# Design review: a nanobody against a cyanobacterial cupin

The starting design is a 114-residue nanobody set against a cupin domain-containing protein from unclassified Leptolyngbyaceae. Every structure and binding effect described here is computed, not measured, and may be mistaken.

Target: MTVTWVEVTVGAQQQPHQHEPEQVYVLITGKGQMRVGDEAKEVAAGDLIYIPPQALHSIENTGDEVLSYISATTPAFDFKAFYDGAIYKLLT

Starting design: QVQLVESGGGLVQAGGSLRLSCAASGSIGKILEMGWYRQAPGKQRELVAAIGDNLIKIYADSVKGRFTLSRDNAKNTVYLQMNSLKPEDTAVYYCNVLSDGDYWGQGTQVTVSS

Residues are numbered sequentially along each chain, not by an antibody scheme.

The binder lies along the target's N-terminal strand, where its Lys57, Tyr59 and Asp61 form backbone hydrogen bonds with the target's Glu7, Trp5 and Val3. Binder Ile56 and Ile58 pack against that strand and nearby loops, and Lys64 makes a salt bridge to the target's Glu7. At a second patch, binder Tyr37, Asn96, Asp102 and Trp104 surround the target's Lys80, while Leu32, Glu33 and Leu47 meet its Tyr88, Tyr83 and Phe79, respectively.

Each design edits the incumbent, the best design so far, and is compared with it.

## 1. E33D/N54G/I58G

The sequence containing E33D/N54G/I58G is predicted to bind more loosely. It has no reliable pose, so only the old contacts can guide us. Binder Glu33 rests on the target's Tyr83, and Asn54 merely grazes its Ala12 and Gln13. Ile58 packs against target Thr4, Val6 and Phe79, so removing that side chain is a plausible cost, though no edit is isolated.

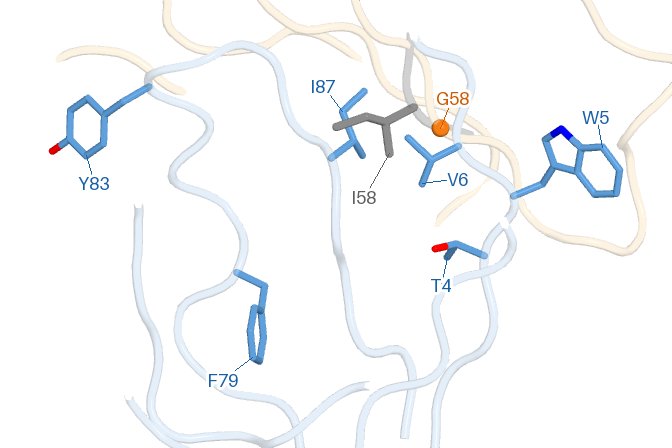
I58G near the target's Thr4, Val6 and Phe79, with the old side chain gray, the new residue orange and target residues blue. In every panel, a dashed line is a polar contact in that particular model; a bond that most other predictions lack is treated as absent in the text.

## 2. I56K/Y59K/D102N

Carrying I56K/Y59K/D102N, the binder is expected to attach far less firmly. The model cannot place it with confidence. Lysine brings a charge to where Ile56 packs on the target's Val8 and Gln14, and another replaces the aromatic ring on the paired strand. Neutral Asn102 cannot keep the salt bridge to target Lys80. Their separate effects are unknown.

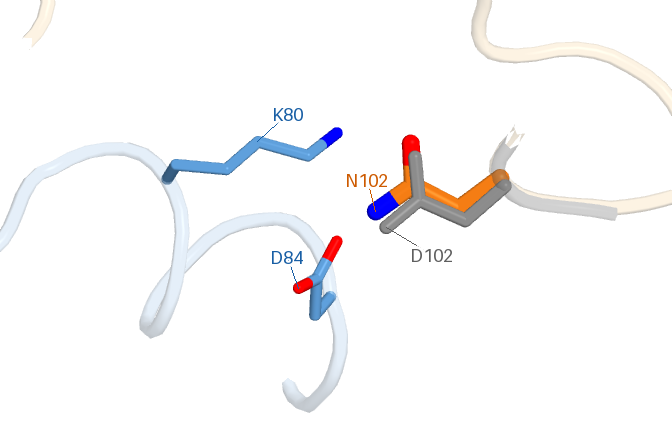
D102N, laid onto the incumbent's pose, beside the target's Lys80 and Asp84.

## 3. E33I/L55D

Bottom line on E33I/L55D: improved predicted binding. In CDR1, Ile33 keeps the contact with the target's Tyr83 and adds Phe79 and Lys80, a sensible setting for a hydrocarbon side chain. Asp55, like the leucine before it, only brushes target Glu7 and Thr9. Binder Tyr37 gains a hydrogen bond to target Asp78, and Leu98 settles against Tyr83. The broader packing may explain the gain, and both edits carry forward.

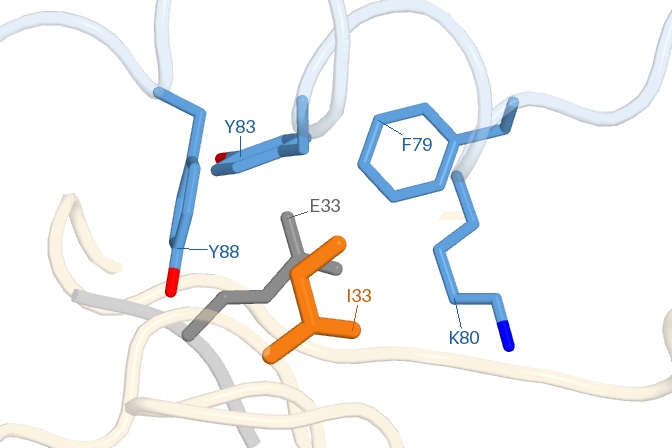
E33I among the target's Phe79, Lys80, Tyr83 and Tyr88.

## 4. I56R/I58Y/D102E

The computed binding call for I56R/I58Y/D102E is a large loss. No dependable pose emerges. Glu102 retains the negative charge that pairs with the target's Lys80, whereas both CDR2 isoleucines give way to larger, more polar residues. Disrupted packing along the target strand is a reasonable but unproven explanation.

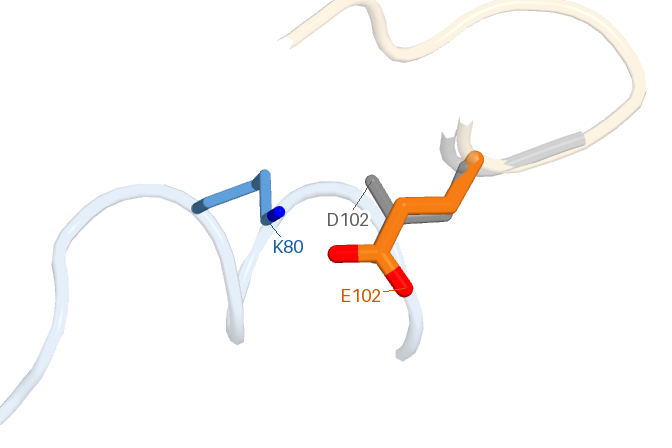
D102E, laid onto the incumbent's pose, beside the target's Lys80.

## 5. I33E/Y59W/D102T

As a result of I33E/Y59W/D102T, predicted affinity increases. Trp59 keeps the backbone bond to the target's Trp5, and its broad indole ring now packs on Trp5 and Glu7. Thr102 gives up the salt bridge to target Lys80, but packs on Asp84 without the former clash of like charges. Binder Leu98 gains contact with target Tyr88.

These gains appear to outweigh some losses. The restored Glu33 barely reaches target Leu91, binder Tyr37 loses its bond to Asp78, and Ile58 leaves Phe79. All three edits enter the incumbent.

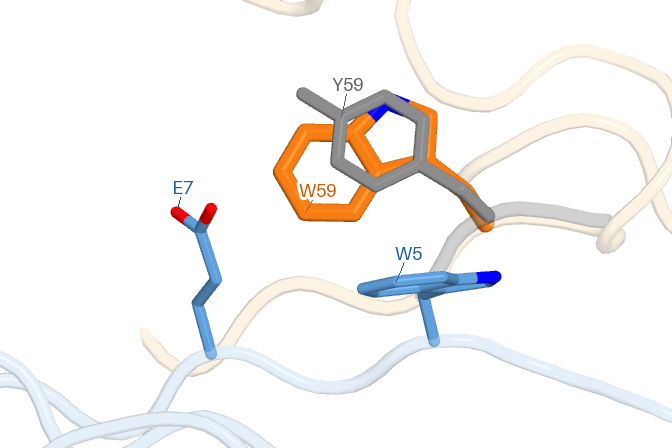
Y59W beside the target's Trp5 and Glu7.

## 6. N54Q/I56K/L98V

The sequence containing N54Q/I56K/L98V binds far more loosely in the model. Gln54 keeps a hydrogen bond to the target's Thr9 and adds one to the backbone of Gln13. However, Ile56 packs on target Val8, Ala12, Gln14 and Leu91, while Lys56 meets just Val6 and Gln14. Val98 trades target Tyr88 for Tyr83. The new polar contact apparently cannot offset the altered hydrophobic packing.

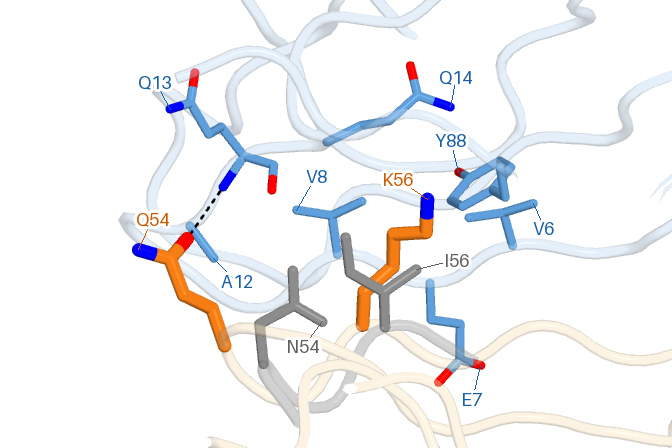
I56K and N54Q near the target's Val6, Val8, Ala12, Gln13 and Gln14.

## 7. K57H

Carrying K57H, the binder is predicted to attach far less firmly. The backbone bond to the target's Glu7 survives, although the pose shifts, and the contacts do not explain so large a drop. Lysine's positive charge may suit the neighboring glutamate better than a mostly neutral histidine does, but no salt bridge from position 57 is seen.

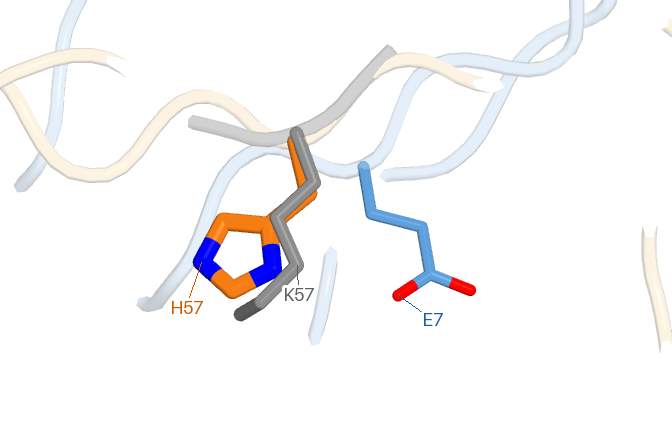
K57H beside the target's Glu7.

## 8. D53R/I56F/I58V

Bottom line on D53R/I56F/I58V: much poorer predicted binding. The pose is too uncertain to read. Asp53 scarcely touches the target's Thr92, whereas both isoleucines are well packed against its strand and Leu91. Their replacements remain hydrophobic, which hints that shape matters too, though the charge reversal at 53 could also be responsible.

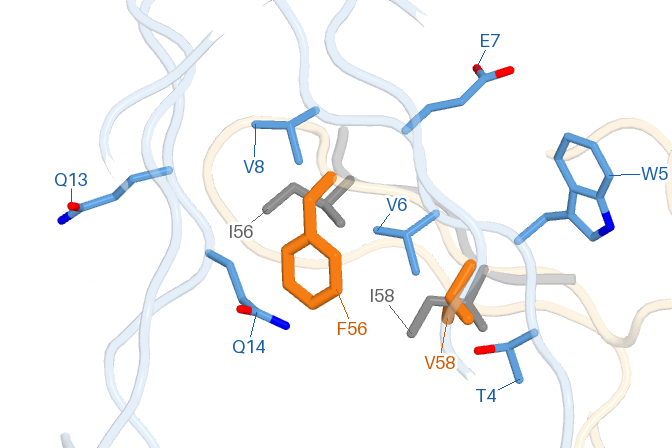
I56F and I58V along the target's Thr4 to Val8, with Gln13 and Gln14.

## 9. N54H/D55T/L98M

The modelled binding call for N54H/D55T/L98M is a large loss. His54 loses asparagine's hydrogen bond to the target's Thr9 and its packing on Thr92. Thr55 gains backbone hydrogen bonding to Thr9 and packs on Ala12, while Met98 leaves target Tyr88 for Tyr83 and Ala86. With contacts both gained and lost, the cause is unclear, though Tyr88 packing also disappears in design 6.

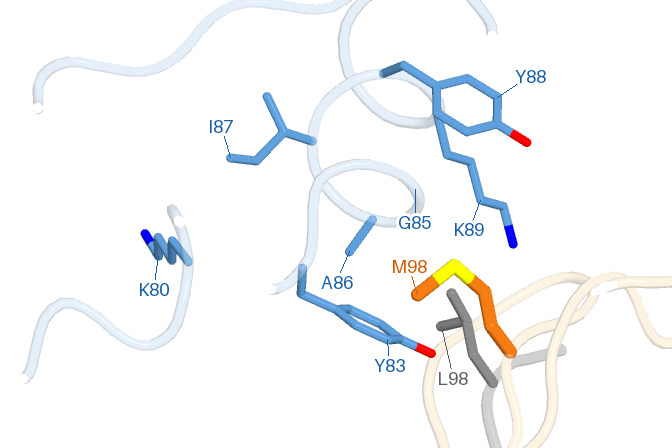
L98M near the target's Tyr83, Ala86 and Tyr88.

## 10. W59D

As a result of W59D, predicted affinity decreases. Asp59 retains the backbone bond to the target's Trp5 but loses the packing on Trp5 and Glu7, and it puts a negative charge near that glutamate. The pose shifts, and binder Tyr37 gains a hydrogen bond to target Tyr83. This single edit suggests that the indole contributes beyond the backbone pairing.

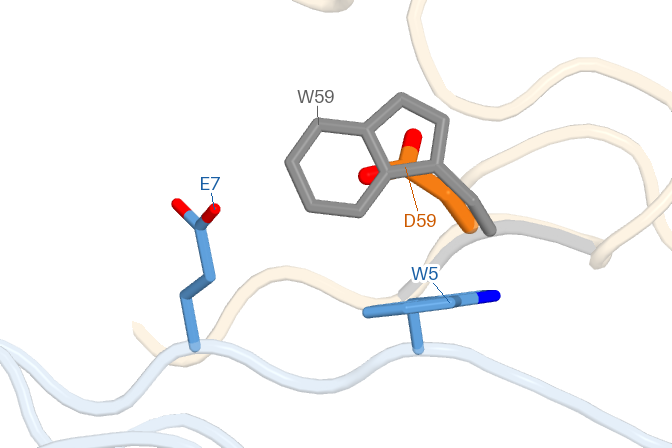
W59D beside the target's Trp5 and Glu7.

## 11. D53G/T102V

The sequence containing D53G/T102V is expected to bind more loosely. Gly53 loses a faint contact with the target's Thr92, and Val102 no longer holds against its Asp84, although binder Leu98 picks up Ile87. Valine resembles threonine but lacks the hydroxyl, so a polar group may suit this spot. Added loop flexibility from glycine is another possible cost.

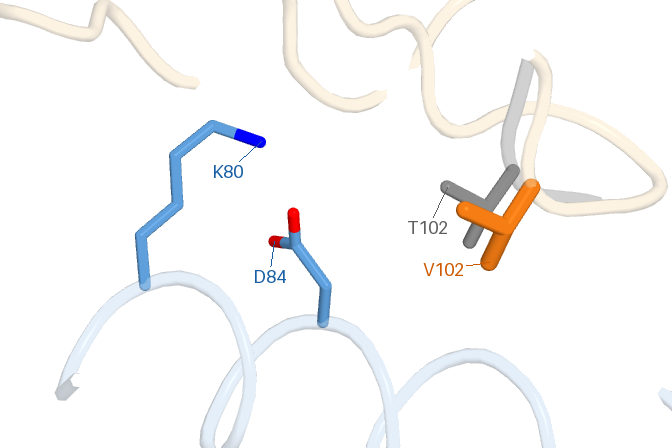
T102V near the target's Lys80 and Asp84.

## 12. W59H

Carrying W59H, the binder attaches less firmly in the prediction. Histidine keeps the backbone bond, but its smaller ring does not reproduce the packing on the target's Trp5 and Glu7. The pose shifts, bringing binder Leu47 onto target Leu91 and Ile58 onto Thr92. Since histidine brings no negative charge, lost packing is the simplest explanation shared with W59D.

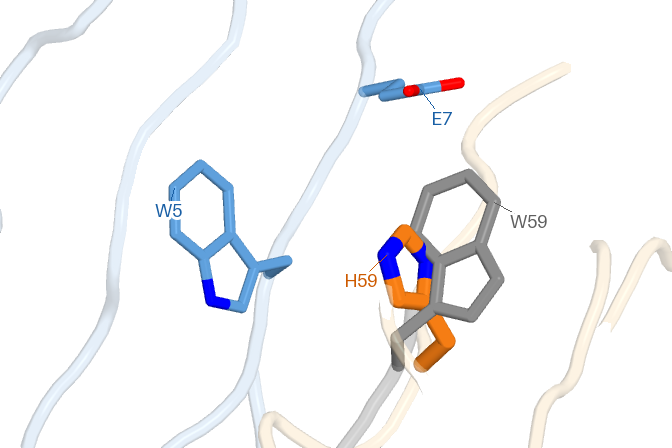
W59H beside the target's Trp5 and Glu7.

## 13. D55G

Bottom line on D55G: improved predicted binding. Where Asp55 simply packs on the target's Thr9, Gly55 hydrogen-bonds to it through the backbone, extending the strand pairing. The pose shifts, and binder Glu33 now packs on target Gly85 and Ala86 and bonds to the Ala86 backbone.

Glycine's flexibility, or removal of the charge, may let CDR2 seat better. Thr55 makes similar bonds to Thr9 in design 9, so these neither require glycine nor guarantee a gain. D55G joins the incumbent.

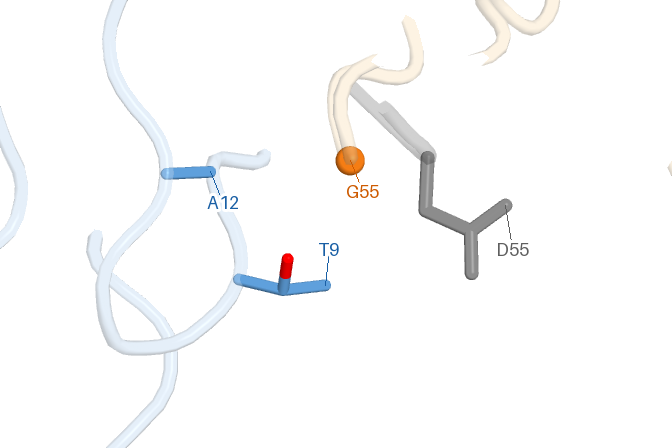
D55G near the target's Thr9 and Ala12.

## 14. L32Y/I58T/L98F

The predicted binding call for L32Y/I58T/L98F is a large loss. Both leucines pack on the target's Tyr88, and neither aromatic replacement does. Phe98 only skims target Lys80 and Asp84. The smaller, polar Thr58 keeps target Thr4 but loses Val6, Phe79 and Ile87. The pose shifts and binder Glu33 loses its contacts with Gly85 and Ala86, so the damage appears to span both patches.

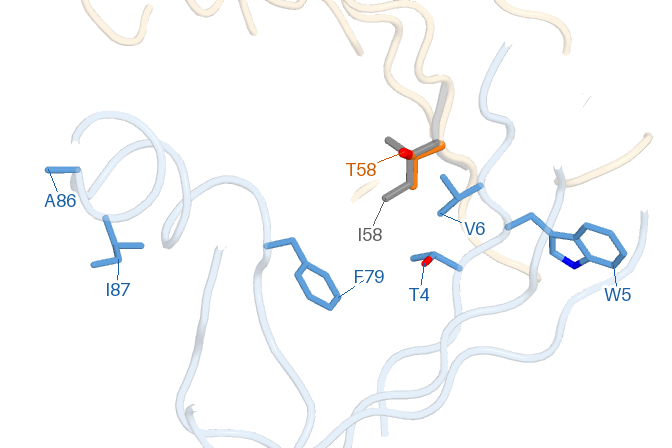
I58T among the target's Thr4, Val6, Phe79 and Ile87.

## 15. G29S/L32Y/G55D

As a result of G29S/L32Y/G55D, computed affinity decreases sharply. Binder position 29 makes no lasting contact either way, and Tyr32 barely meets the target's Tyr88 and Leu91. Asp55 gives up the backbone bonding to target Thr9, and binder Glu33 again loses Gly85 and Ala86. This undoes design 13, and the larger drop suggests that the CDR1 edits add a cost.

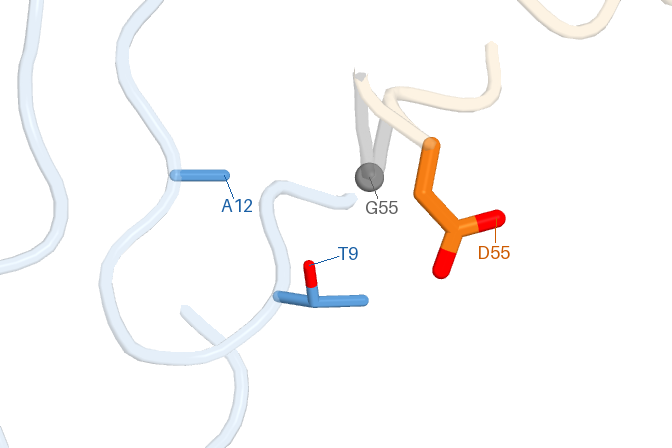
G55D near the target's Thr9 and Ala12.

## 16. W59Y/L98F

The sequence containing W59Y/L98F is modelled to bind more loosely. Tyr59 keeps only the backbone bond to the target's Trp5, as aspartate and histidine do. Phe98 loses leucine's packing on target Asp84 and Tyr88, and binder Leu47 parts from Ala86. Either edit could matter, and an aromatic ring alone seems insufficient at both sites.

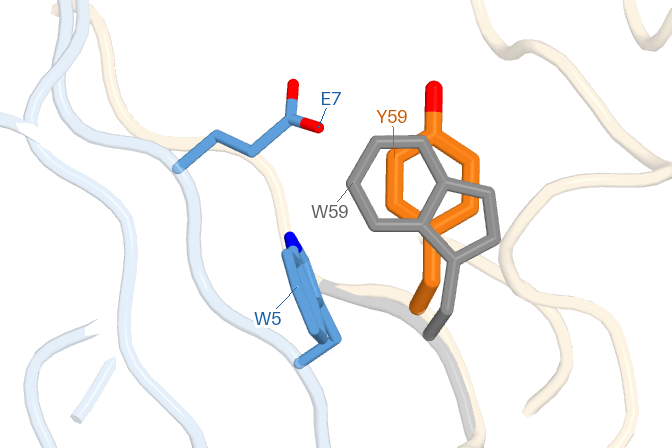
W59Y beside the target's Trp5 and Glu7.

## 17. E33D/K57H/L98I

Carrying E33D/K57H/L98I, the binder is expected to attach less firmly. Glu33 hydrogen-bonds to the backbone of the target's Ala86, Ile87 and Tyr88, while the shorter Asp33 only grazes Ile87. Ile98 swaps target Asp84 and Tyr88 for Gly85, and binder Leu47, Asp53 and Ile56 also lose contacts with this loop. His57 keeps its backbone bond but is unfavorable alone in design 7, so glutamate's reach is only one possible explanation.

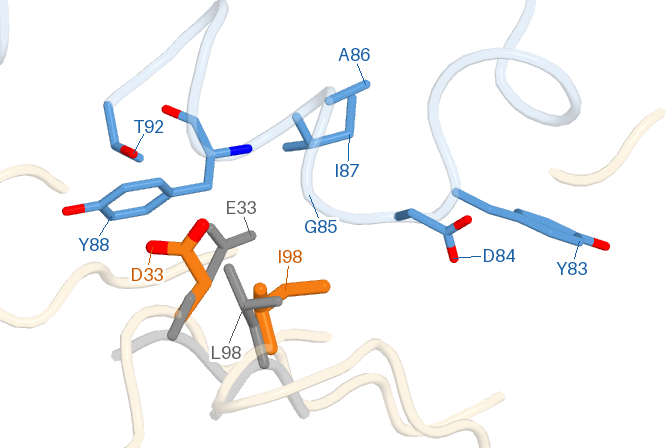
E33D and L98I along the target's Tyr83 to Tyr88.

## The resulting design

The best overall is design 13, which differs from the start by L55G/Y59W/D102T. It is predicted to bind far better than the starting design, with a confidently modelled interface.

Final sequence: QVQLVESGGGLVQAGGSLRLSCAASGSIGKILEMGWYRQAPGKQRELVAAIGDNGIKIWADSVKGRFTLSRDNAKNTVYLQMNSLKPEDTAVYYCNVLSDGTYWGQGTQVTVSS

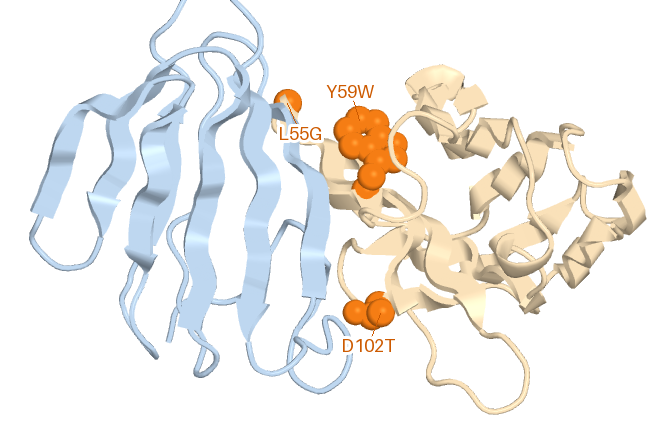
The whole complex, with the target pale blue, the binder pale orange and side chains that differ from the start as orange spheres.

## What this target wants

The predictions favor backbone pairing along the target's Val3, Trp5, Glu7 and Thr9, supplied by binder Asp61, Trp59, Lys57 and Gly55. Single edits support a broad indole at 59, lysine over histidine at 57, and glycine over aspartate at 55. Binder Lys64 supplies the salt bridge to Glu7. Isoleucines at 56 and 58 provide compact hydrophobic packing, and every design replacing either fares worse, though always alongside other edits.

At the target's Phe79 to Tyr88 segment, the evidence comes from combined edits. It favors binder leucines at 32 and 98 against Tyr88, a glutamate at 33 long enough to reach the loop backbone, and a small, neutral, polar threonine at 102 that bonds to the Asp84 backbone. Binder Tyr37, Asn96 and Trp104 hold target Lys80, and Leu47 covers Phe79, but these positions are untested.

The models argue against charge or extra bulk at 56, shrinking 58 or 59, aromatics at 32 or 98, and accepting a new hydrogen bond at the expense of established packing.